# Mutational analysis of a minibinder against a plant Arf-GAP protein

The target is an Arf-GAP domain-containing protein from Viridiplantae.

Target sequence: MAASRRLRDLQSQPGNKICVDCSQKNPQWASVSYGIFMCLECSGKHRGLGVHISFVRSVTMDSWSEIQLRKMESGGNEKLNNFLSEYGIPKETDIIAKYNSNGASVYRDRIQALAEGKQWRDPPVVKESPIKGGSTKKPPMPGGGGAKIYG

Starting binder: NEEELIKELKSIIKMLKELIKKGKKLSEKDIEKIIRFGNKLPESPELWKYKDKIYALLLKFKESNQ

Folding the sequences together gives this model.
Amino acid sequence: MAASRRLRDLQSQPGNKICVDCSQKNPQWASVSYGIFMCLECSGKHRGLGVHISFVRSVTMDSWSEIQLRKMESGGNEKLNNFLSEYGIPKETDIIAKYNSNGASVYRDRIQALAEGKQWRDPPVVKESPIKGGSTKKPPMPGGGGAKIYG
Amino acid sequence: NEEELIKELKSIIKMLKELIKKGKKLSEKDIEKIIRFGNKLPESPELWKYKDKIYALLLKFKESNQ
Repeated sequence: MAASRRLRDLQSQPGNKICVDCSQKNPQWASVSYGIFMCLECSGKHRGLGVHISFVRSVTMDSWSEIQLRKMESGGNEKLNNFLSEYGIPKETDIIAKYNSNGASVYRDRIQALAEGKQWRDPPVVKESPIKGGSTKKPPMPGGGGAKIYG
Repeated sequence: NEEELIKELKSIIKMLKELIKKGKKLSEKDIEKIIRFGNKLPESPELWKYKDKIYALLLKFKESNQ
């Protein structure tokens, strides 16, 4: 009741009507760790990250604690992606790389602190390289580095 | 053990898909029973992936039961 109303209010925000990691509409799964909403396909990938990286709940079928609801209220799909863009991590980055990044680790700590009502200051930003690369550089040649002269 | 639970979850998924394909409904009581089962599963990324698939199928029944 109270949980369903709070989550429904969050889901109605324009940024939360599109999956955080793709273009699917009206996501029905959430990651408590980041306060974000995601589609079924992306939620499956998040499950694979482990609960210490991303703790997944279904919006309507799982039970919700007060701290979990506060984490959701501290987050938002656009807030996460704007934050990660400062780390050089665009929205469409592969989920394994995106959520194992240093930026994602900082954001998890931010969400935890905000949900507990604590002061939070972001640490200095270290930008990440894009993971899914359309690199135009030639691949390194395998034979260029293998030989070693032993004496 | 986890392997036996995965087999049971796959069986539930198969049954739910068949009901949807045949246009059959699922009672609210049966929906809640499946949710309780899913909520009691041990913490496991693999088990909870199947739980999520079941929950996605249940959403279709909850909408059609309106």

All structures and changes in binding described here are predictions, not measurements.

## 1. P45Y+E46A

P45Y+E46A ranks far higher than the starting design and becomes the parent. Early in binder helix 3, Pro45 only grazes target Arg47, whereas Tyr45 lies against both Arg47 and Gly48. Glycine leaves backbone exposed, plausibly suiting a flat ring. Binder position 46 makes no lasting contact before or after, but the effects of the two mutations are not separated.

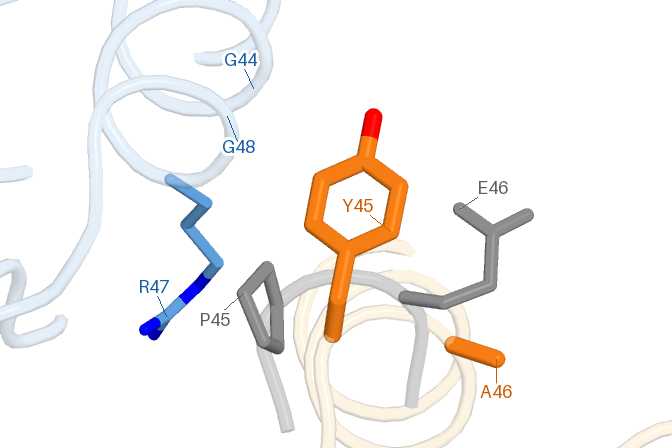
P45Y+E46A near target Gly44, Arg47 and Gly48, with old side chains gray, new ones orange and target residues blue. Only one of the repeated predictions is pictured each time, with dashes for its possible hydrogen bonds; the description keeps to bonds found in a majority of the models.

## 2. L59P+K62P

L59P+K62P comes out far behind in the prediction. In the parent's helix 3, Leu59 rests on target Gln28, Trp29 and Met61, while Lys62 brushes Met61. The variant cannot be placed reliably, probably because prolines interrupt the helix's backbone hydrogen bonding.

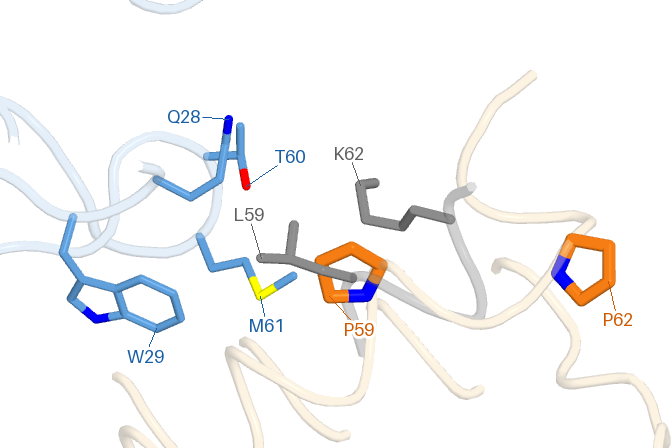
L59P+K62P overlaid on the parent's pose, near target Gln28, Trp29 and Met61.

## 3. K29E

K29E is predicted to be strongly deleterious. Lys29, in binder helix 2, has no persistent target contact, yet reversing its charge in this parent leaves the binding mode uncertain. The contacts do not explain why.

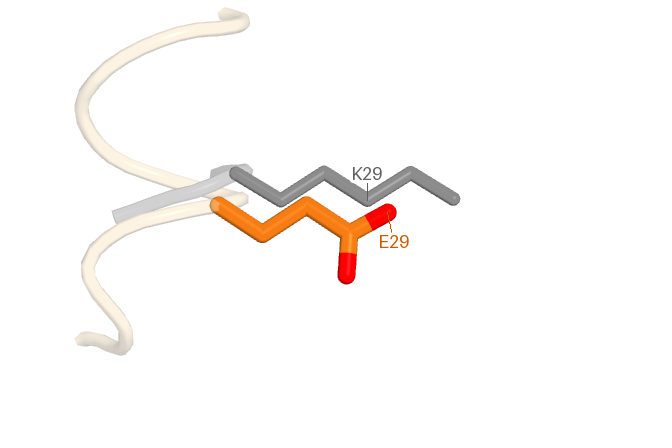
K29E, with no target residue close enough to draw.

## 4. L58M

With L58M, the modelled interaction gets much weaker. Leu58 in binder helix 3 sits against target Met61, which the more flexible methionine hardly reaches. Binder Tyr55 gains contact with target Ser58, apparently too little to replace the branched leucine's fit.

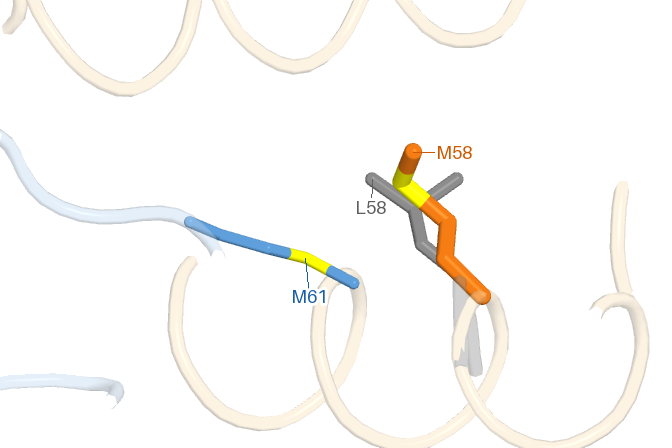
L58M beside target Met61.

## 5. Y55W+A56L

Y55W+A56L ranks far lower than the parent. In binder helix 3, Trp55 retains target Met61 and adds packing and a hydrogen bond to Asp62. Leu56 keeps alanine's contact with target Trp29 but loses Leu40.

Elsewhere, binder Asn39 gains target Asp62 and Ser63, while binder Tyr45 leaves Arg47 and Gly48 for target Val51. The added bulk seems to shift the binder, at a cost the new contacts do not repay.

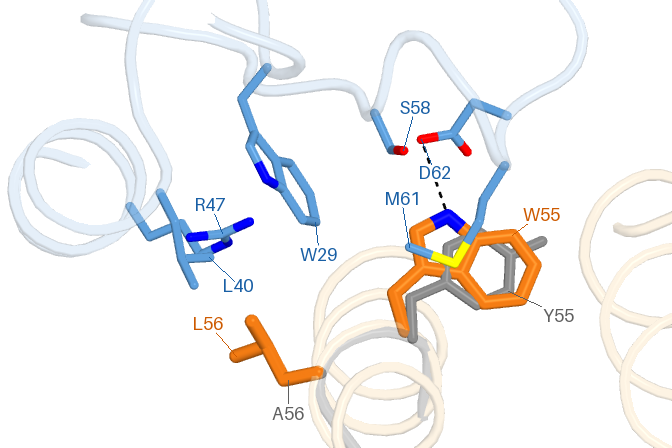
Y55W+A56L near target Trp29, Leu40, Met61 and Asp62, with the parent overlaid on the new pose.

## 6. K51M+Y55L

K51M+Y55L falls far behind in the prediction, with no dependable pose. The parent's Lys51, in helix 3, forms a salt bridge with target Asp62, and its Tyr55 leans on target Met61. Losing the charge, the ring or both could be responsible.

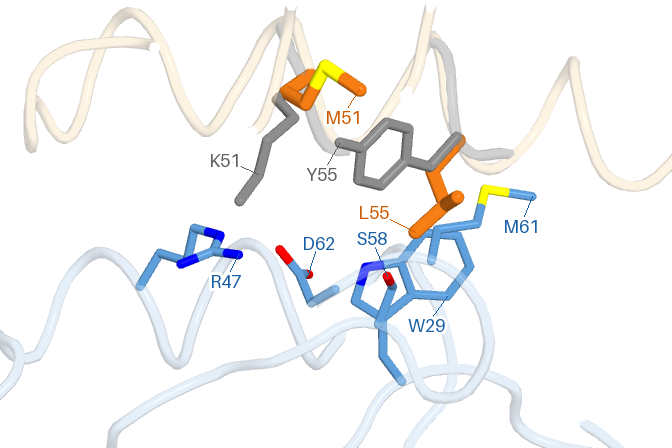
K51M+Y55L overlaid on the parent's pose, near target Arg47, Met61 and Asp62.

## 7. K51R

K51R ranks far worse. Like lysine, arginine pairs with target Asp62 close to the positive Arg47, although it no longer approaches target Arg57. Binder Asp52 loses its packing against Arg47 but also its proximity to the like-charged Asp62. These mixed changes do not clearly explain so large a drop.

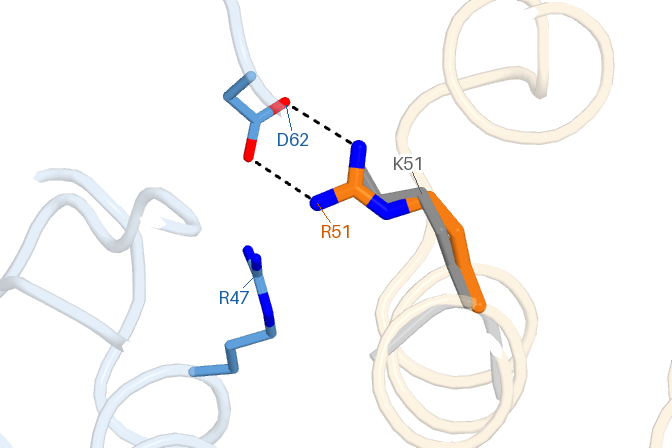
K51R near target Arg47 and Asp62, with the parent overlaid on the new pose.

## 8. K51R+Y55F

K51R+Y55F is predicted to be highly deleterious. Both side chains keep the chemistry used against target Asp62 and Met61, a positive charge and a ring, yet no reliable complex emerges. Since K51R alone is costly in this parent, the missing tyrosine hydroxyl cannot be singled out.

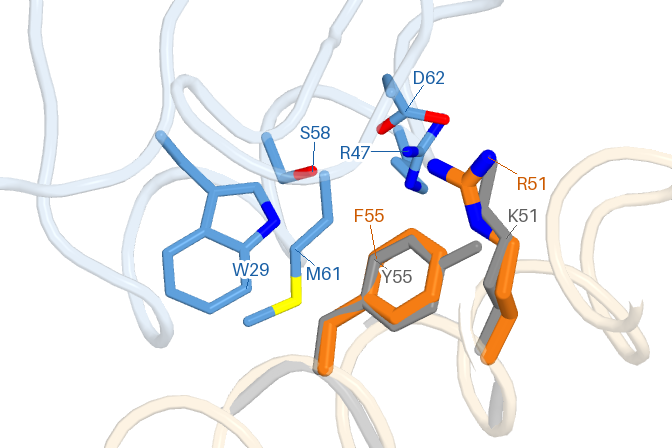
K51R+Y55F overlaid on the parent's pose, near target Arg47, Met61 and Asp62.

## 9. L47I

L47I ranks much lower, and its placement is uncertain. Binder Leu47 does not consistently touch the target, so the effect is presumably indirect: isoleucine branches nearer the backbone and may disturb helix 3 or its packing within the binder.

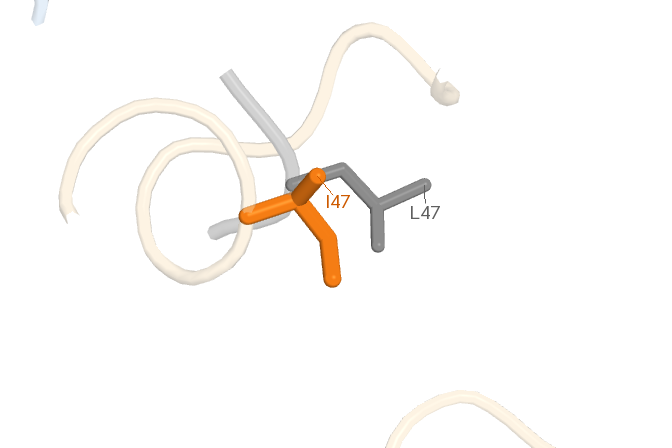
L47I, with no target residue in drawing range.

## 10. W48M

W48M comes out ahead in the prediction and is carried forward. In binder helix 3, Trp48 contacts target Arg47 and Phe55, while Met48 keeps only Arg47. Binder Glu43 gains a salt bridge to Arg47, and binder Asp52 no longer sits near target Asp62. The slimmer side chain may let these charges settle more favorably.

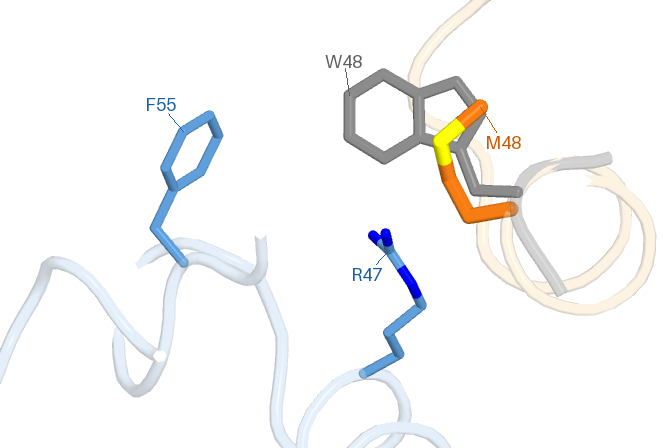
W48M beside target Arg47 and Phe55.

## 11. I20L+N39K

I20L+N39K is predicted to be neutral and is not kept. In binder helix 2, Asn39 hydrogen-bonds to the backbone of target Met61; Lys39 instead meets Asp62 and hydrogen-bonds to Ser63, perhaps an even trade. Binder Tyr55 also gains target Ser58, while position 20 in helix 1 stays off the interface.

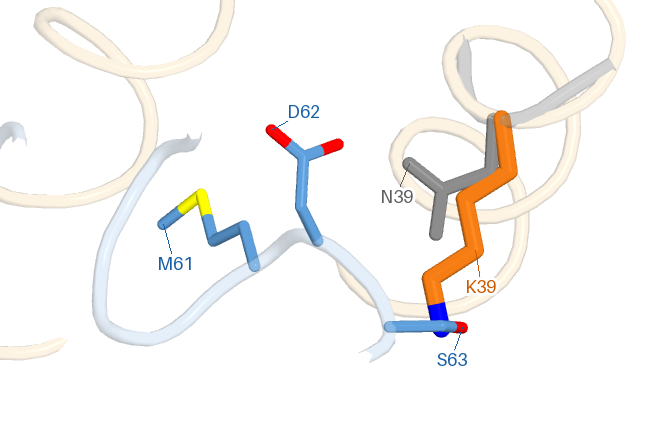
N39K near target Met61, Asp62 and Ser63.

## 12. E43Q+K49D

E43Q+K49D makes the modelled interaction far weaker. Binder loop residue Glu43 forms a salt bridge with target Arg47, whereas uncharged Gln43 merely grazes Arg57. In binder helix 3, position 49 skims Arg47 either way, and Ala56 gains target Leu40. The lost bridge may contribute, as may aspartate's poor helix propensity.

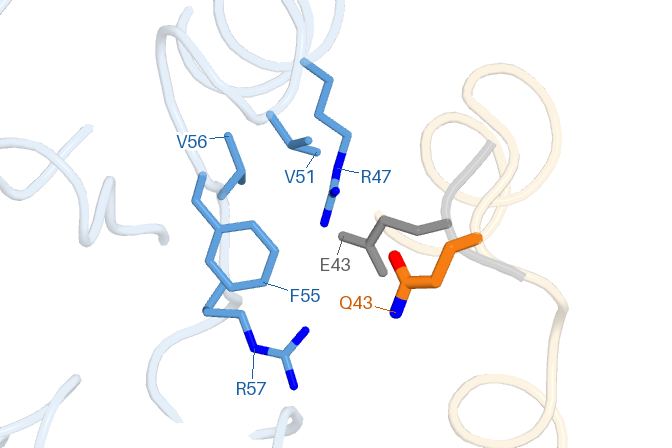
E43Q near target Arg47 and Arg57.

## 13. K49L+R51 substitution K51R

K49L+K51R ranks higher and becomes the parent. Where Lys49 scarcely reaches target Arg47, Leu49 fits against target Gly44. Binder Arg51 keeps the bridge to target Asp62 and leaves Arg57, while Arg47 loses its bridge to binder Glu43 and its packing with binder Asp52.

Replacing a positive charge near Arg47 with a nonpolar contact plausibly helps. K51R alone ranks far worse in the Trp48 parent, so its effect may depend on Leu49, Met48 or both.

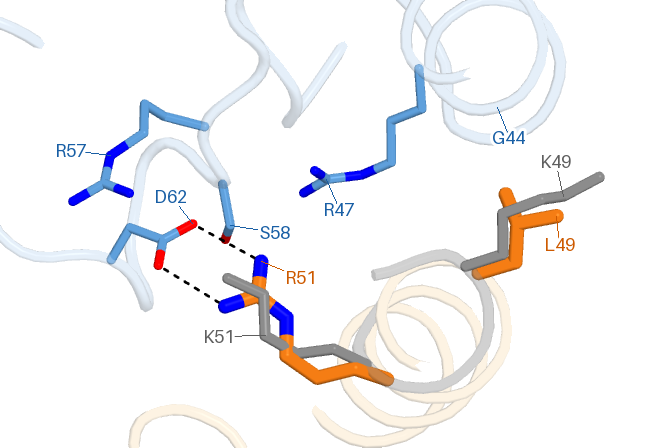
K49L+K51R near target Gly44, Arg47, Arg57 and Asp62.

## 14. I6V+K29E

I6V+K29E ranks about level with the parent, which stays. Neither position, in binder helices 1 and 2, engages the target before or after. The earlier penalty for K29E does not recur, suggesting that it depends on the rest of the sequence.

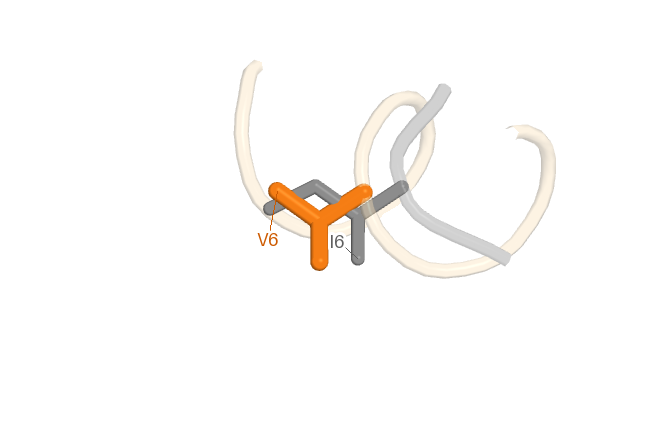
I6V, with no target residue near enough to show.

## 15. L19M+K29E

L19M+K29E leaves the modelled interaction essentially unchanged and is set aside. Binder position 19, in helix 1, remains hydrophobic and, like position 29, lacks a lasting target contact. Glu29 again appears tolerated.

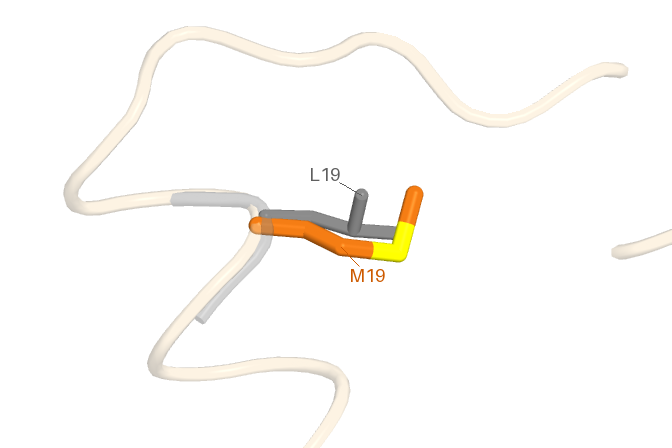
L19M, with no target residue in drawing range.

## 16. N39D+D52I

N39D+D52I ranks far worse and yields no trustworthy pose. The parent's Asp52, in helix 3, packs against and hydrogen-bonds to target Trp29 while pairing with Arg47; isoleucine can make neither polar interaction. Binder Asp39 may also forfeit the bond to target Met61 and repel Asp62, so either mutation could matter.

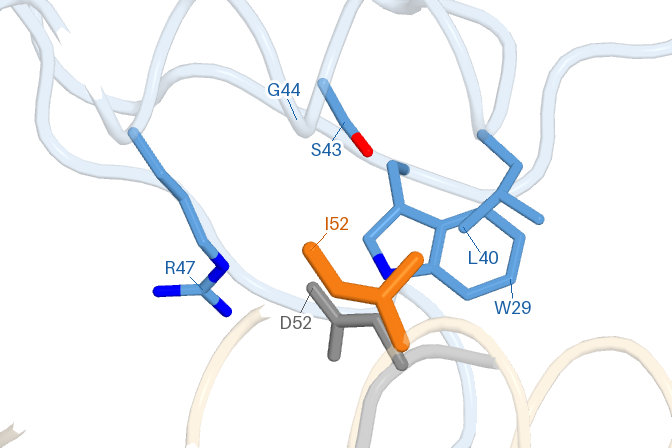
D52I overlaid on the parent's pose, near target Trp29 and Arg47.

## 17. K24E+I54V

For K24E+I54V the prediction is neutral, and the parent is retained. Neither binder position 24, in a loop, nor 54, in helix 3, holds a target contact in either form, which probably accounts for the tolerance.

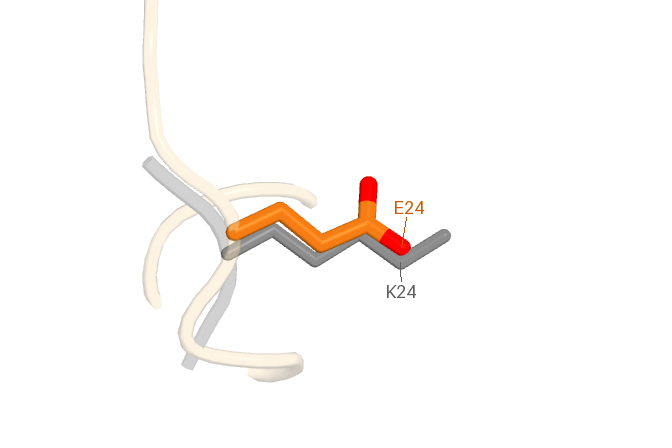
K24E, with no target residue close enough to draw.

## 18. M48S+R51K

M48S+R51K comes out behind in the prediction. Binder Ser48 still contacts target Arg47, and Lys51 still pairs with target Asp62, so the contacts offer little explanation. Serine's smaller nonpolar surface may matter, as may the return to lysine.

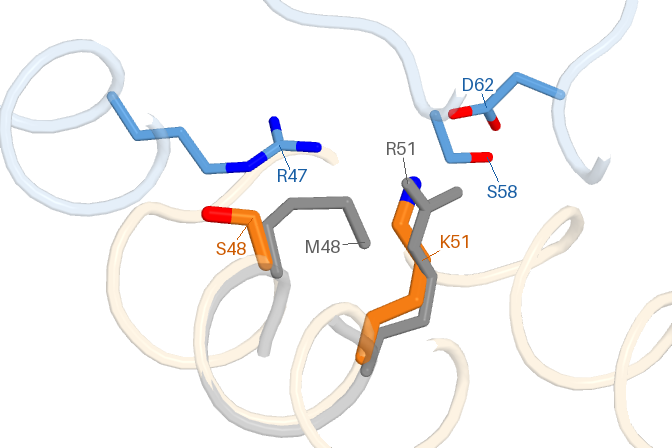
M48S+R51K near target Arg47, Ser58 and Asp62.

## What the predictions favor

The best design is variant 13, which carries P45Y+E46A+W48M+K49L+K51R, ranks far higher than the start and has a confidently predicted interface.

Final binder: NEEELIKELKSIIKMLKELIKKGKKLSEKDIEKIIRFGNKLPESYALMLYRDKIYALLLKFKESNQ

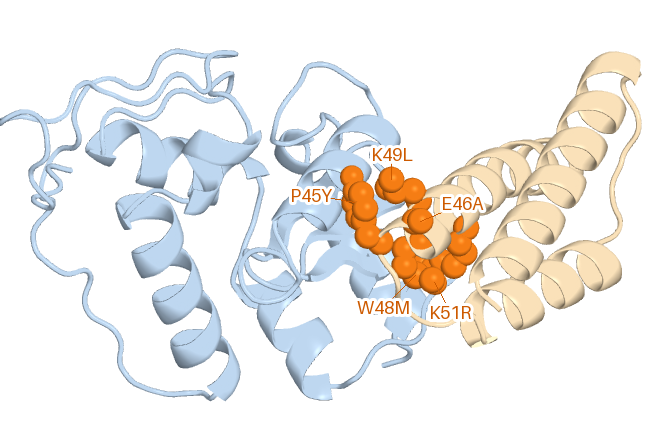
The final complex, with the target pale blue, the binder pale orange and mutated side chains as orange spheres.

The predictions favor an interface carried by binder helix 3. Its Tyr55, Leu58 and Leu59, with Ile35 from helix 2, supply hydrophobic surface around target Met61, whose backbone hydrogen-bonds to binder Asn39. Leu59 and the small Ala56 also cover target Trp29. Along the target helix bearing Gly44, Arg47 and Gly48, the favored binder offers an aromatic ring at 45, methionine at 48 and leucine at 49. Between these patches, it uses aspartate at 52 for target Trp29 and Arg47, and a positive residue at 51 for target Asp62. The choice of lysine or arginine there appears to depend on its neighbors.

The predictions argue against methionine at binder position 58 and isoleucine at 47. On the evidence of paired mutations, they also disfavor prolines late in helix 3, added bulk at 55 and 56, and removal of the charges at 51 and 52.